# Mutating a minibinder against beta-hydroxyacyl-ACP dehydratase

The surface this binder covers on beta-hydroxyacyl-ACP dehydratase, an enzyme from Thermodesulfobacteriota, runs from a group of loops across a hydrophobic helical patch to the edge of a beta strand. The binder is a 63-residue miniprotein that faces it with two helices and their neighbouring loops.

Target sequence: MLQMNMDETWHNISHESDTSRDEALAKACAETGSPWFSGHFPNDPILPGIAILSMVTGVIKHHESENGNKVRISAIKRVRFRLPVKPDDMLTISVYLPPQGDGRSYHFKVTLHDQTACTGIVSFELLP

Starting binder: GISVEAFERFLRKAAREFASFKDFRRIAEELMRNAGRFSEEERERIRRELRRLAREFFGEEYQ

Predicted starting complex, target first:
Amino acid sequence: MLQMNMDETWHNISHESDTSRDEALAKACAETGSPWFSGHFPNDPILPGIAILSMVTGVIKHHESENGNKVRISAIKRVRFRLPVKPDDMLTISVYLPPQGDGRSYHFKVTLHDQTACTGIVSFELLP
Amino acid sequence: GISVEAFERFLRKAAREFASFKDFRRIAEELMRNAGRFSEEERERIRRELRRLAREFFGEEYQ
Repeated sequence: MLQMNMDETWHNISHESDTSRDEALAKACAETGSPWFSGHFPNDPILPGIAILSMVTGVIKHHESENGNKVRISAIKRVRFRLPVKPDDMLTISVYLPPQGDGRSYHFKVTLHDQTACTGIVSFELLP
Repeated sequence: GISVEAFERFLRKAAREFASFKDFRRIAEELMRNAGRFSEEERERIRRELRRLAREFFGEEYQ
């Protein structure tokens, strides 16, 4: 499922199959006309950083659900936004659990045209 | 960028996804600060929405 909210489409996520338990890949896009671009400055629209974080958390939740888990986000940290993202840009989202970590903190990397656009860490808690 | 109205809609949906108000607040404040396009009136409006969300979803008082 690319998005849980059926009232409007903010972005689309295509999840890659055949990932490992500790690693996932997805493609994501916010199209022209998305609410992410609803601001009053249309001549050079830029995807807000919160949209990228929403896409990343969507990838993590989907991946955990494939592992049989329901999760809630407990922390987002070390977030760096390096490139502007525009409408219709296709993003590649990679998330992984470090082998020496607590098993609850995904490191993520978002790329645009093979260049890093955003990196950070998302921690989660399992729900019953 | 995003309009203040759409930002508020997103914040309400997102509040369900965080385990603590602290992390929800920090991310929303960081993005609001970096948006560059919200007026002072719009920033005050967003802070009022954060106060409502803090009470509703986390049982917290936002300063």

Every structure and every verdict on binding here is computed, not measured. Each variant is built on the current lead, the best design so far, and compared with it.

## E17L + R26M

What happens when E17L + R26M makes a charged residue in each helix hydrophobic? Computed binding holds about level, and the starting design remains the current lead. Glu17 forms a salt bridge with target Lys61 and a backbone hydrogen bond with Ile73, while Arg26 bonds to the target's Ile76 backbone. The variant sits differently, with Leu17 meeting target Ser74 and Ile76, and Met26 against target Phe81. These new contacts may offset the lost ones.

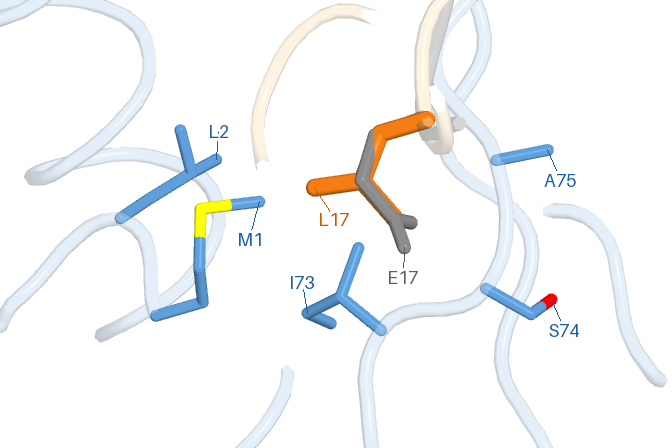
E17L near target Ile73, Ser74 and Ala75, with the old binder laid onto the new pose, the old side chain gray, the new one orange and target residues blue. Here and below, any dashes link polar atoms that lie close in one sampled model; the discussion ignores those that don't recur across predictions.

## I2L + A6W

How does the binder take I2L + A6W, near its N-terminus? The modelled interface deteriorates. In the current lead, Ile2 and Ala6 both rest on target Trp10, and Ile2 also reaches target Trp36. The variant cannot be placed reliably. Crowding by the new tryptophan is plausible, though either mutation could be responsible.

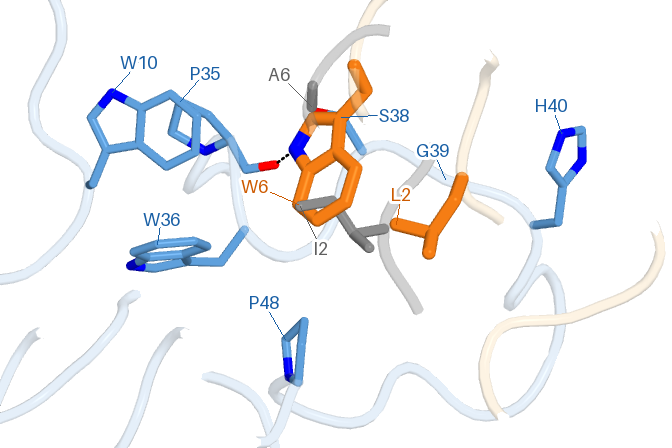
I2L + A6W beside target Trp10, Trp36 and Ser38.

## K13Y + F18I

What about K13Y + F18I, in the first helix and the loop after it? This is a predicted loss. Lys13 only grazes target Trp10, but Phe18 lies against target Ile73 and Ile76. No dependable pose emerges for the variant, perhaps because isoleucine cannot cover that strand as a broad ring does.

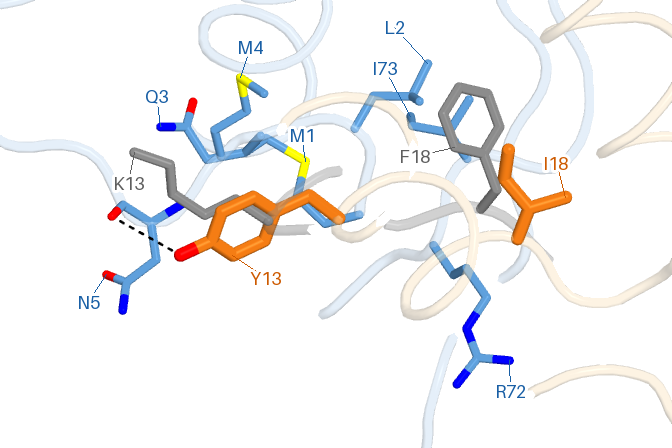
K13Y + F18I with the target's N-terminal residues, Arg72 and Ile73.

## D23E

Does D23E, one extra methylene in the second helix, make a difference? Computed binding goes up sharply, and this variant becomes the current lead. Asp23 hardly reaches target Ser74 and Ala75, whereas Glu23 settles against target Ala75 and hydrogen bonds to the Ile76 backbone. The charge is unchanged, so longer reach is the likely reason.

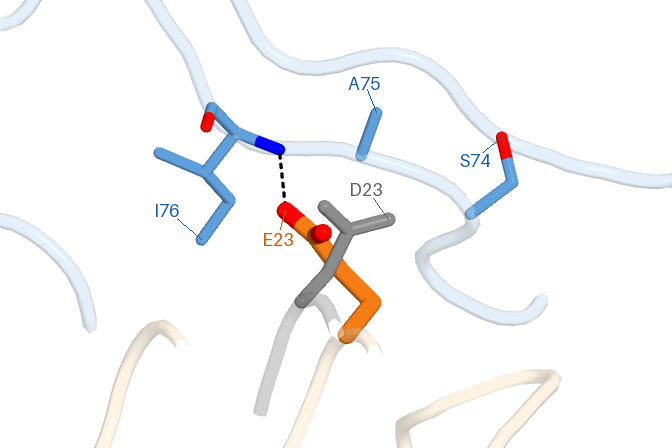
D23E alongside target Ser74, Ala75 and Ile76.

## A6V

What does A6V do in the first helix? The modelled interaction gets much weaker. Ala6 sets its methyl group against target Trp10, and with valine the binder has no trustworthy placement. A branched side chain may be too bulky here, and valine also favors helices less than alanine does.

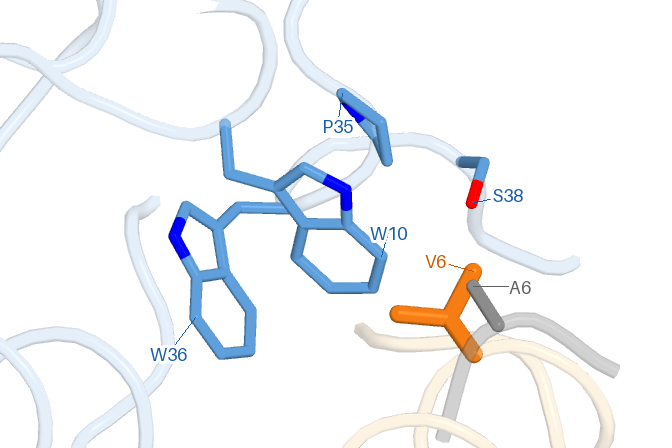
A6V among target Trp10, Pro35, Trp36 and Ser38.

## R16A + E23S

What comes of shortening a side chain in each helix with R16A + E23S? The predicted loss is large. Binder position 16 only brushes target Arg72 either way. Ser23, however, gives up the glutamate's contacts with target Ala75 and Ile76, which makes it the likelier cause.

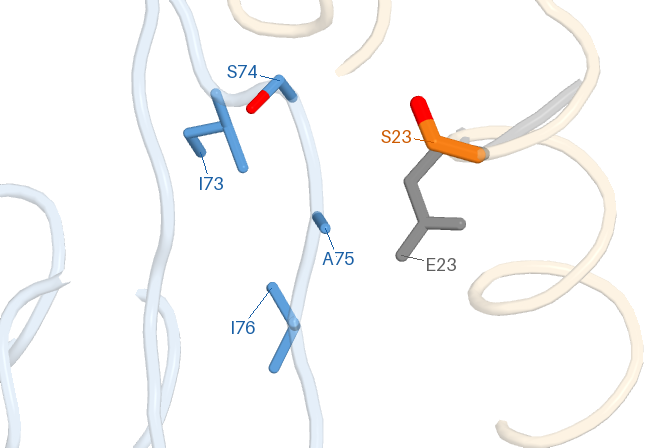
E23S facing target Ile73 through Ile76.

## E17N

How does E17N, in the first helix, compare? Computed binding goes down steeply. Glu17 pairs its charge with target Lys61 and its backbone with target Ile73. Asparagine is shorter and neutral, and the variant finds no settled pose. Losing the salt bridge probably matters, although the earlier leucine variant managed without it in another arrangement.

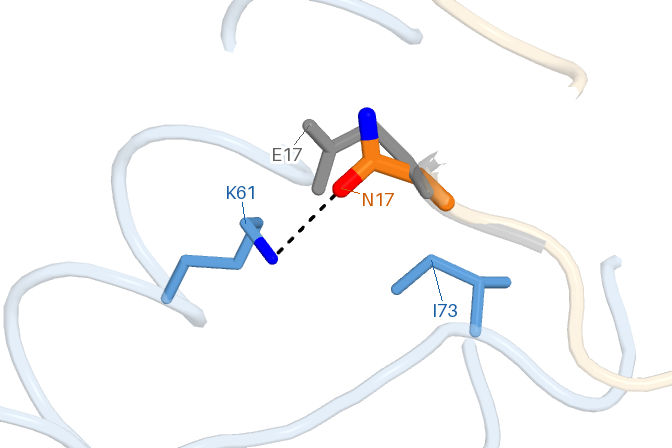
E17N with target Lys61 and Ile73.

## A19I + I27W

What follows when A19I + I27W adds bulk to the connecting loop and second helix? The modelled interface deteriorates. Ile19 keeps the backbone bond to target Ile73 but leans on Arg72 in place of Ser74 and Glu125. Trp27 still meets target Ile76, yet binder Glu23 and Arg26 lose their hydrogen bonds to that residue, suggesting that the bulk disturbs the fit along the strand.

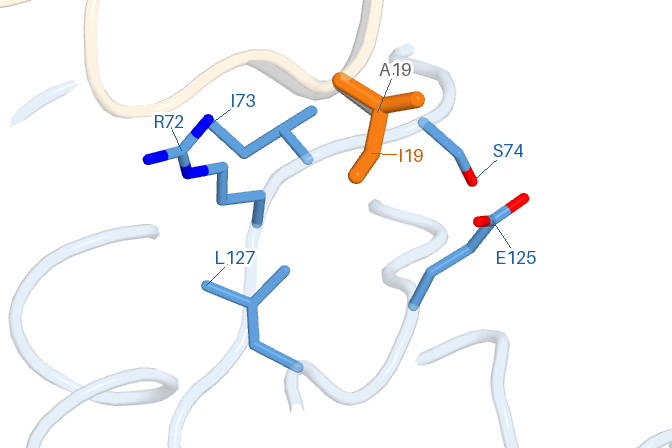
A19I near target Arg72, Ile73, Ser74 and Glu125.

## F10N

How does F10N, midway along the first helix, fare? It brings a large predicted loss. Phe10 nestles among target Trp10, Trp36, Ile50 and Ser54, while the variant's placement is uncertain. A polar amide is probably a poor match for this mostly oily patch.

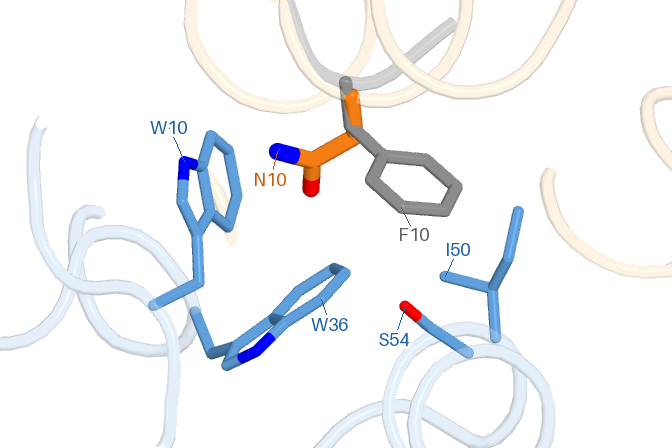
F10N laid onto the earlier design's pose, with target Trp10, Trp36, Ile50 and Ser54.

## E23Y

What if E23Y puts a ring on the second helix? The modelled interaction becomes far weaker. Glu23 fits against target Ala75 and bonds to the Ile76 backbone, but tyrosine yields no reliable pose. The position seems to want a slim, flexible side chain as well as reach.

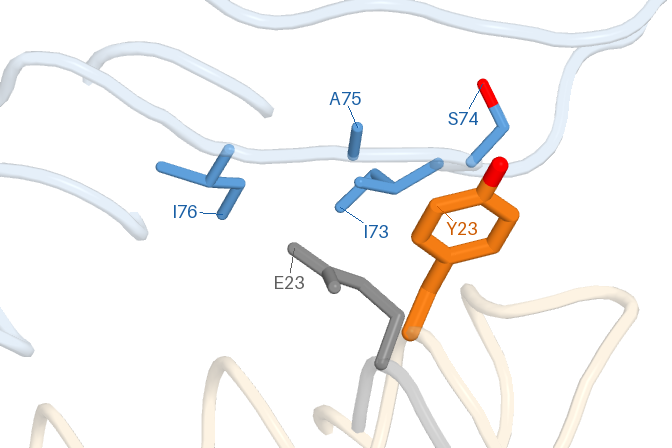
E23Y laid onto the earlier design's pose, beside target Ile73 through Ile76.

## E5R + A35T

Where does E5R + A35T, one mutation per helix, leave the design? Computed binding goes down. Neither position holds a lasting contact with the target before or after, and binder Gly1 even gains a backbone bond to target Ile46. The contacts do not explain this result.

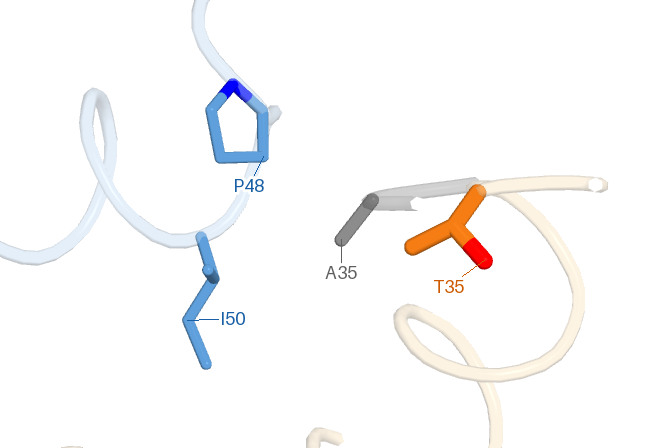
A35T with target Pro48 and Ile50.

## A19K + I27R

What do the positive charges of A19K + I27R bring? The modelled interface deteriorates badly. Ala19, in the loop, lies against target Ser74 and Glu125, and Ile27, in the second helix, covers target Ile76. The variant lacks a convincing pose, possibly because long, charged side chains suit these close contacts poorly.

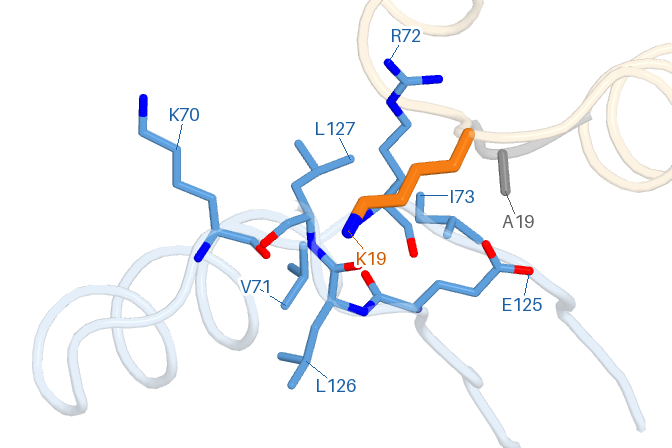
A19K laid onto the earlier design's pose, near target Arg72, Ile73 and Glu125.

## F10G + E30K

How does F10G + E30K, spanning both helices, turn out? The modelled interface improves, and both mutations join the current lead. Gly10 only skims target Trp10, Trp36 and Ile50, where the ring used to sit. Lys30 just reaches target Val79, whereas Glu30 had no consistent partner.

The binder also shifts. Its Gly1 trades backbone bonds with target Ser38 and Gly39 for one with Ile46, and its Ser3 meets target Phe41. Glycine may permit this move without burying a polar group as asparagine would, but the credit cannot be divided between the mutations.

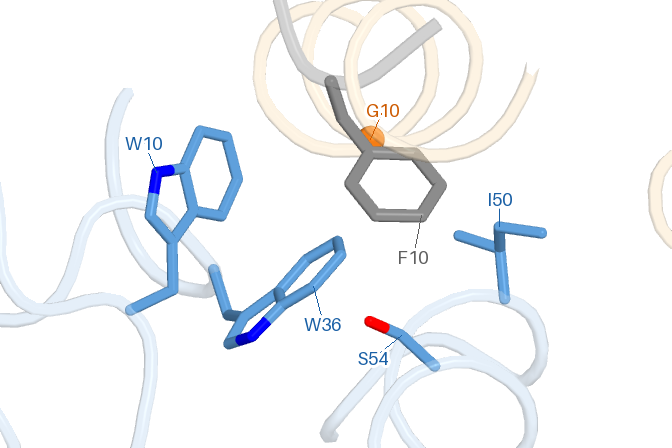
F10G opposite target Trp10, Trp36, Ile50 and Ser54.

## R9E + K13R

What does R9E + K13R do to the first helix's side of the interface? It gives a predicted gain, and both mutations are carried forward. Glu9 stays against target Trp10 but drops the arginine's links to target Glu8 and Ser38. Lys13 had been resting on target Trp10 and Trp36; Arg13 lies on target Met6 and Trp10 and forms a salt bridge with Asp7.

Elsewhere, binder Lys30 gains a hydrogen bond to the target's Val79 backbone, while Glu23 loses its bond to target Ile76 and picks up Ser74. Arginine's mix of flat surface and charge may suit its neighbours, though neither mutation is tested alone.

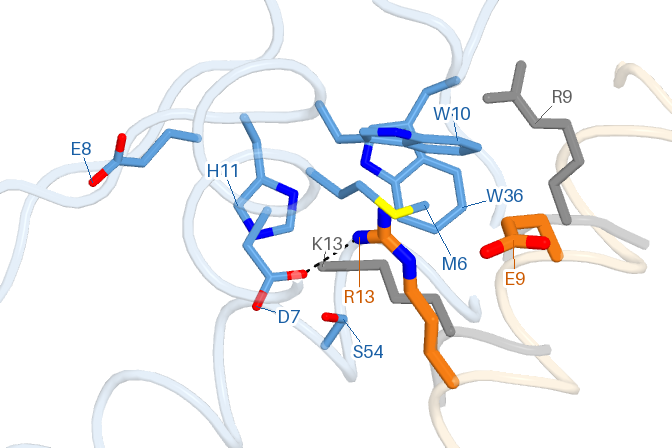
R9E + K13R near target Met6, Asp7, Glu8 and Trp10.

## G1Q + G10M

What happens when G1Q + G10M gives two glycines side chains? Computed binding falls a long way. Met10 engages target Met6, Trp10 and Trp36, but the binder shifts, and its first residue exchanges backbone bonds with target Asp44 and Ile46 for one with Gly39. The added packing apparently fails to make up for the displaced N-terminus.

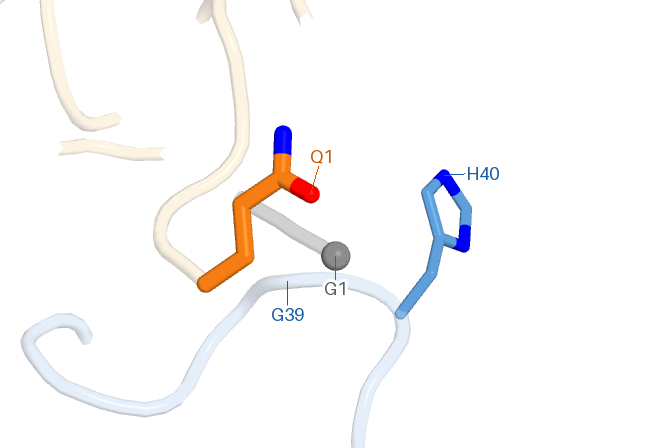
G1Q near target Gly39 and His40, with the old binder laid onto the new pose.

## G1N + E9R

And G1N + E9R, which alters the N-terminus and restores an arginine? The modelled interaction gets weaker. Asn1 keeps the backbone bond to target Ile46 and adds contact with Asn43, but loses Asp44. Arg9 regains its hydrogen bond to target Ser38. Reduced packing by binder Ile2, Glu17 and Glu23 may outweigh the new bonds, even with Glu23 bonded to target Ile76 again.

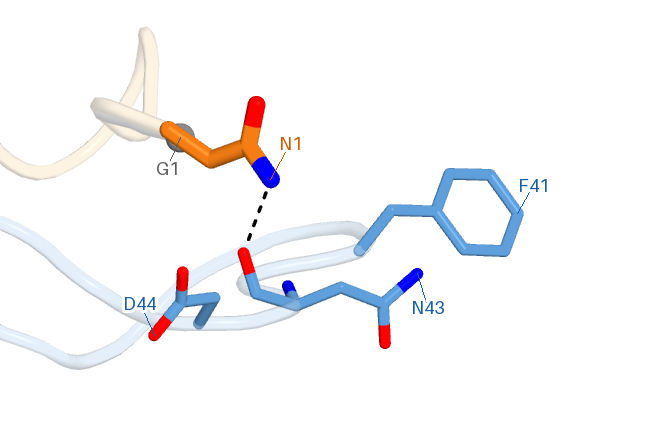
G1N beside target Phe41, Asn43 and Asp44.

## L31G

How does the design respond to L31G in the second helix? The predicted loss is severe. Leu31 sits among target Gly49, Ile50, Leu53 and Phe81, and without it no clear pose remains. Glycine probably leaves this hydrophobic patch uncovered and may loosen the helix.

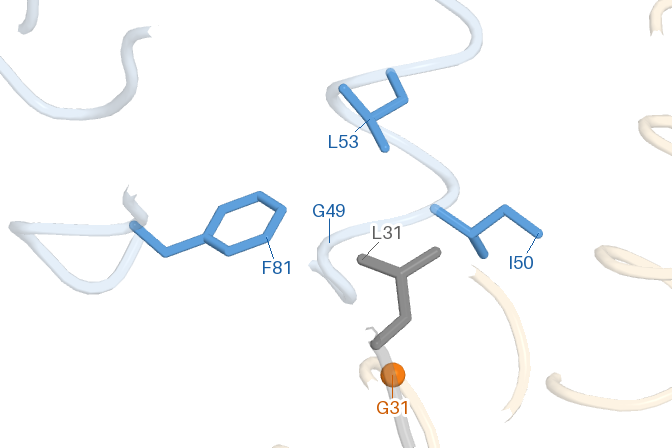
L31G with target Gly49, Ile50, Leu53 and Phe81.

## A14G + F18V

What is the effect of A14G + F18V, in the first helix and connecting loop? The modelled interface deteriorates greatly. Ala14 has only a glancing contact with target Ile50, while Phe18 covers target Ile73 and Ile76 and bonds through its backbone to Arg72. The variant cannot be positioned with confidence. Loss of the ring is again a suspect, although glycine could also destabilize the helix.

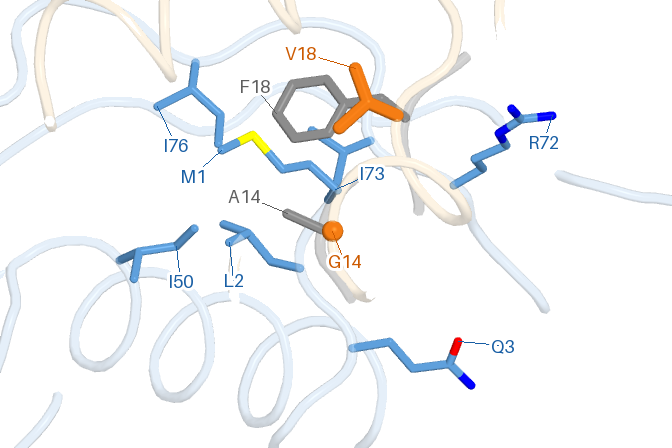
A14G + F18V near target Ile50, Arg72, Ile73 and Ile76.

## F7N

What does F7N, early in the first helix, change? Computed binding drops sharply. Phe7 makes only light contact with target Pro48 and Ile50, yet the variant has no well-defined pose. Those contacts hardly explain the loss; the ring may help support the binder's own fold.

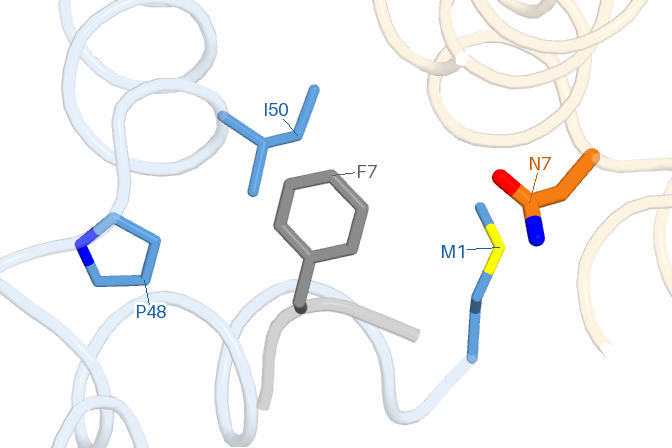
F7N laid onto the earlier design's pose, with target Met1, Pro48 and Ile50.

## The final design: R9E + F10G + K13R + D23E + E30K

The best design overall combines D23E, F10G + E30K and R9E + K13R. Its interface is predicted with confidence, and its computed binding is far stronger than the starting design's.

Final binder: GISVEAFEEGLRRAAREFASFKEFRRIAEKLMRNAGRFSEEERERIRRELRRLAREFFGEEYQ

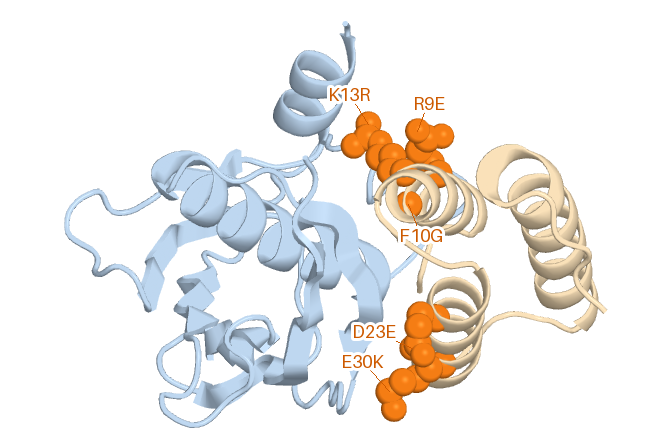
The whole final complex, with the target pale blue, the binder pale orange and side chains that differ from the start as orange spheres.

## What this target wants from a binder

Along the target's strand, the predictions favor backbone pairing supported by well-fitted side chains. Binder Glu17 and Ala19 hydrogen bond to the target's Ile73 backbone, with Glu17 also offering a negative charge to target Lys61. Binder Phe18 and Ile27 cover target Ile76, and Arg26 bonds to its backbone. Glutamate at binder position 23, long enough to lie against target Ser74 and Ala75, is the only gain traced to a single mutation.

Over the helical patch, they favor hydrophobic side chains at binder positions 7 and 31 and a small alanine at 6. The best design also sets Arg13 against target Asp7 and Trp10, Glu9 against Trp10, and Lys30 against target Val79. Its Gly10 goes with a pose in which Gly1 pairs with the target loop at Asp44 and Ile46. The evidence for positions 1, 9, 13 and 30, and for glycine at 10, comes only from paired mutations.

The predictions argue against asparagine at binder positions 7, 10 and 17, valine at 6, tyrosine at 23 and glycine at 31. Less directly, they also discourage shrinking Phe18 or Glu23 and enlarging Gly1, Ala19 or Ile27.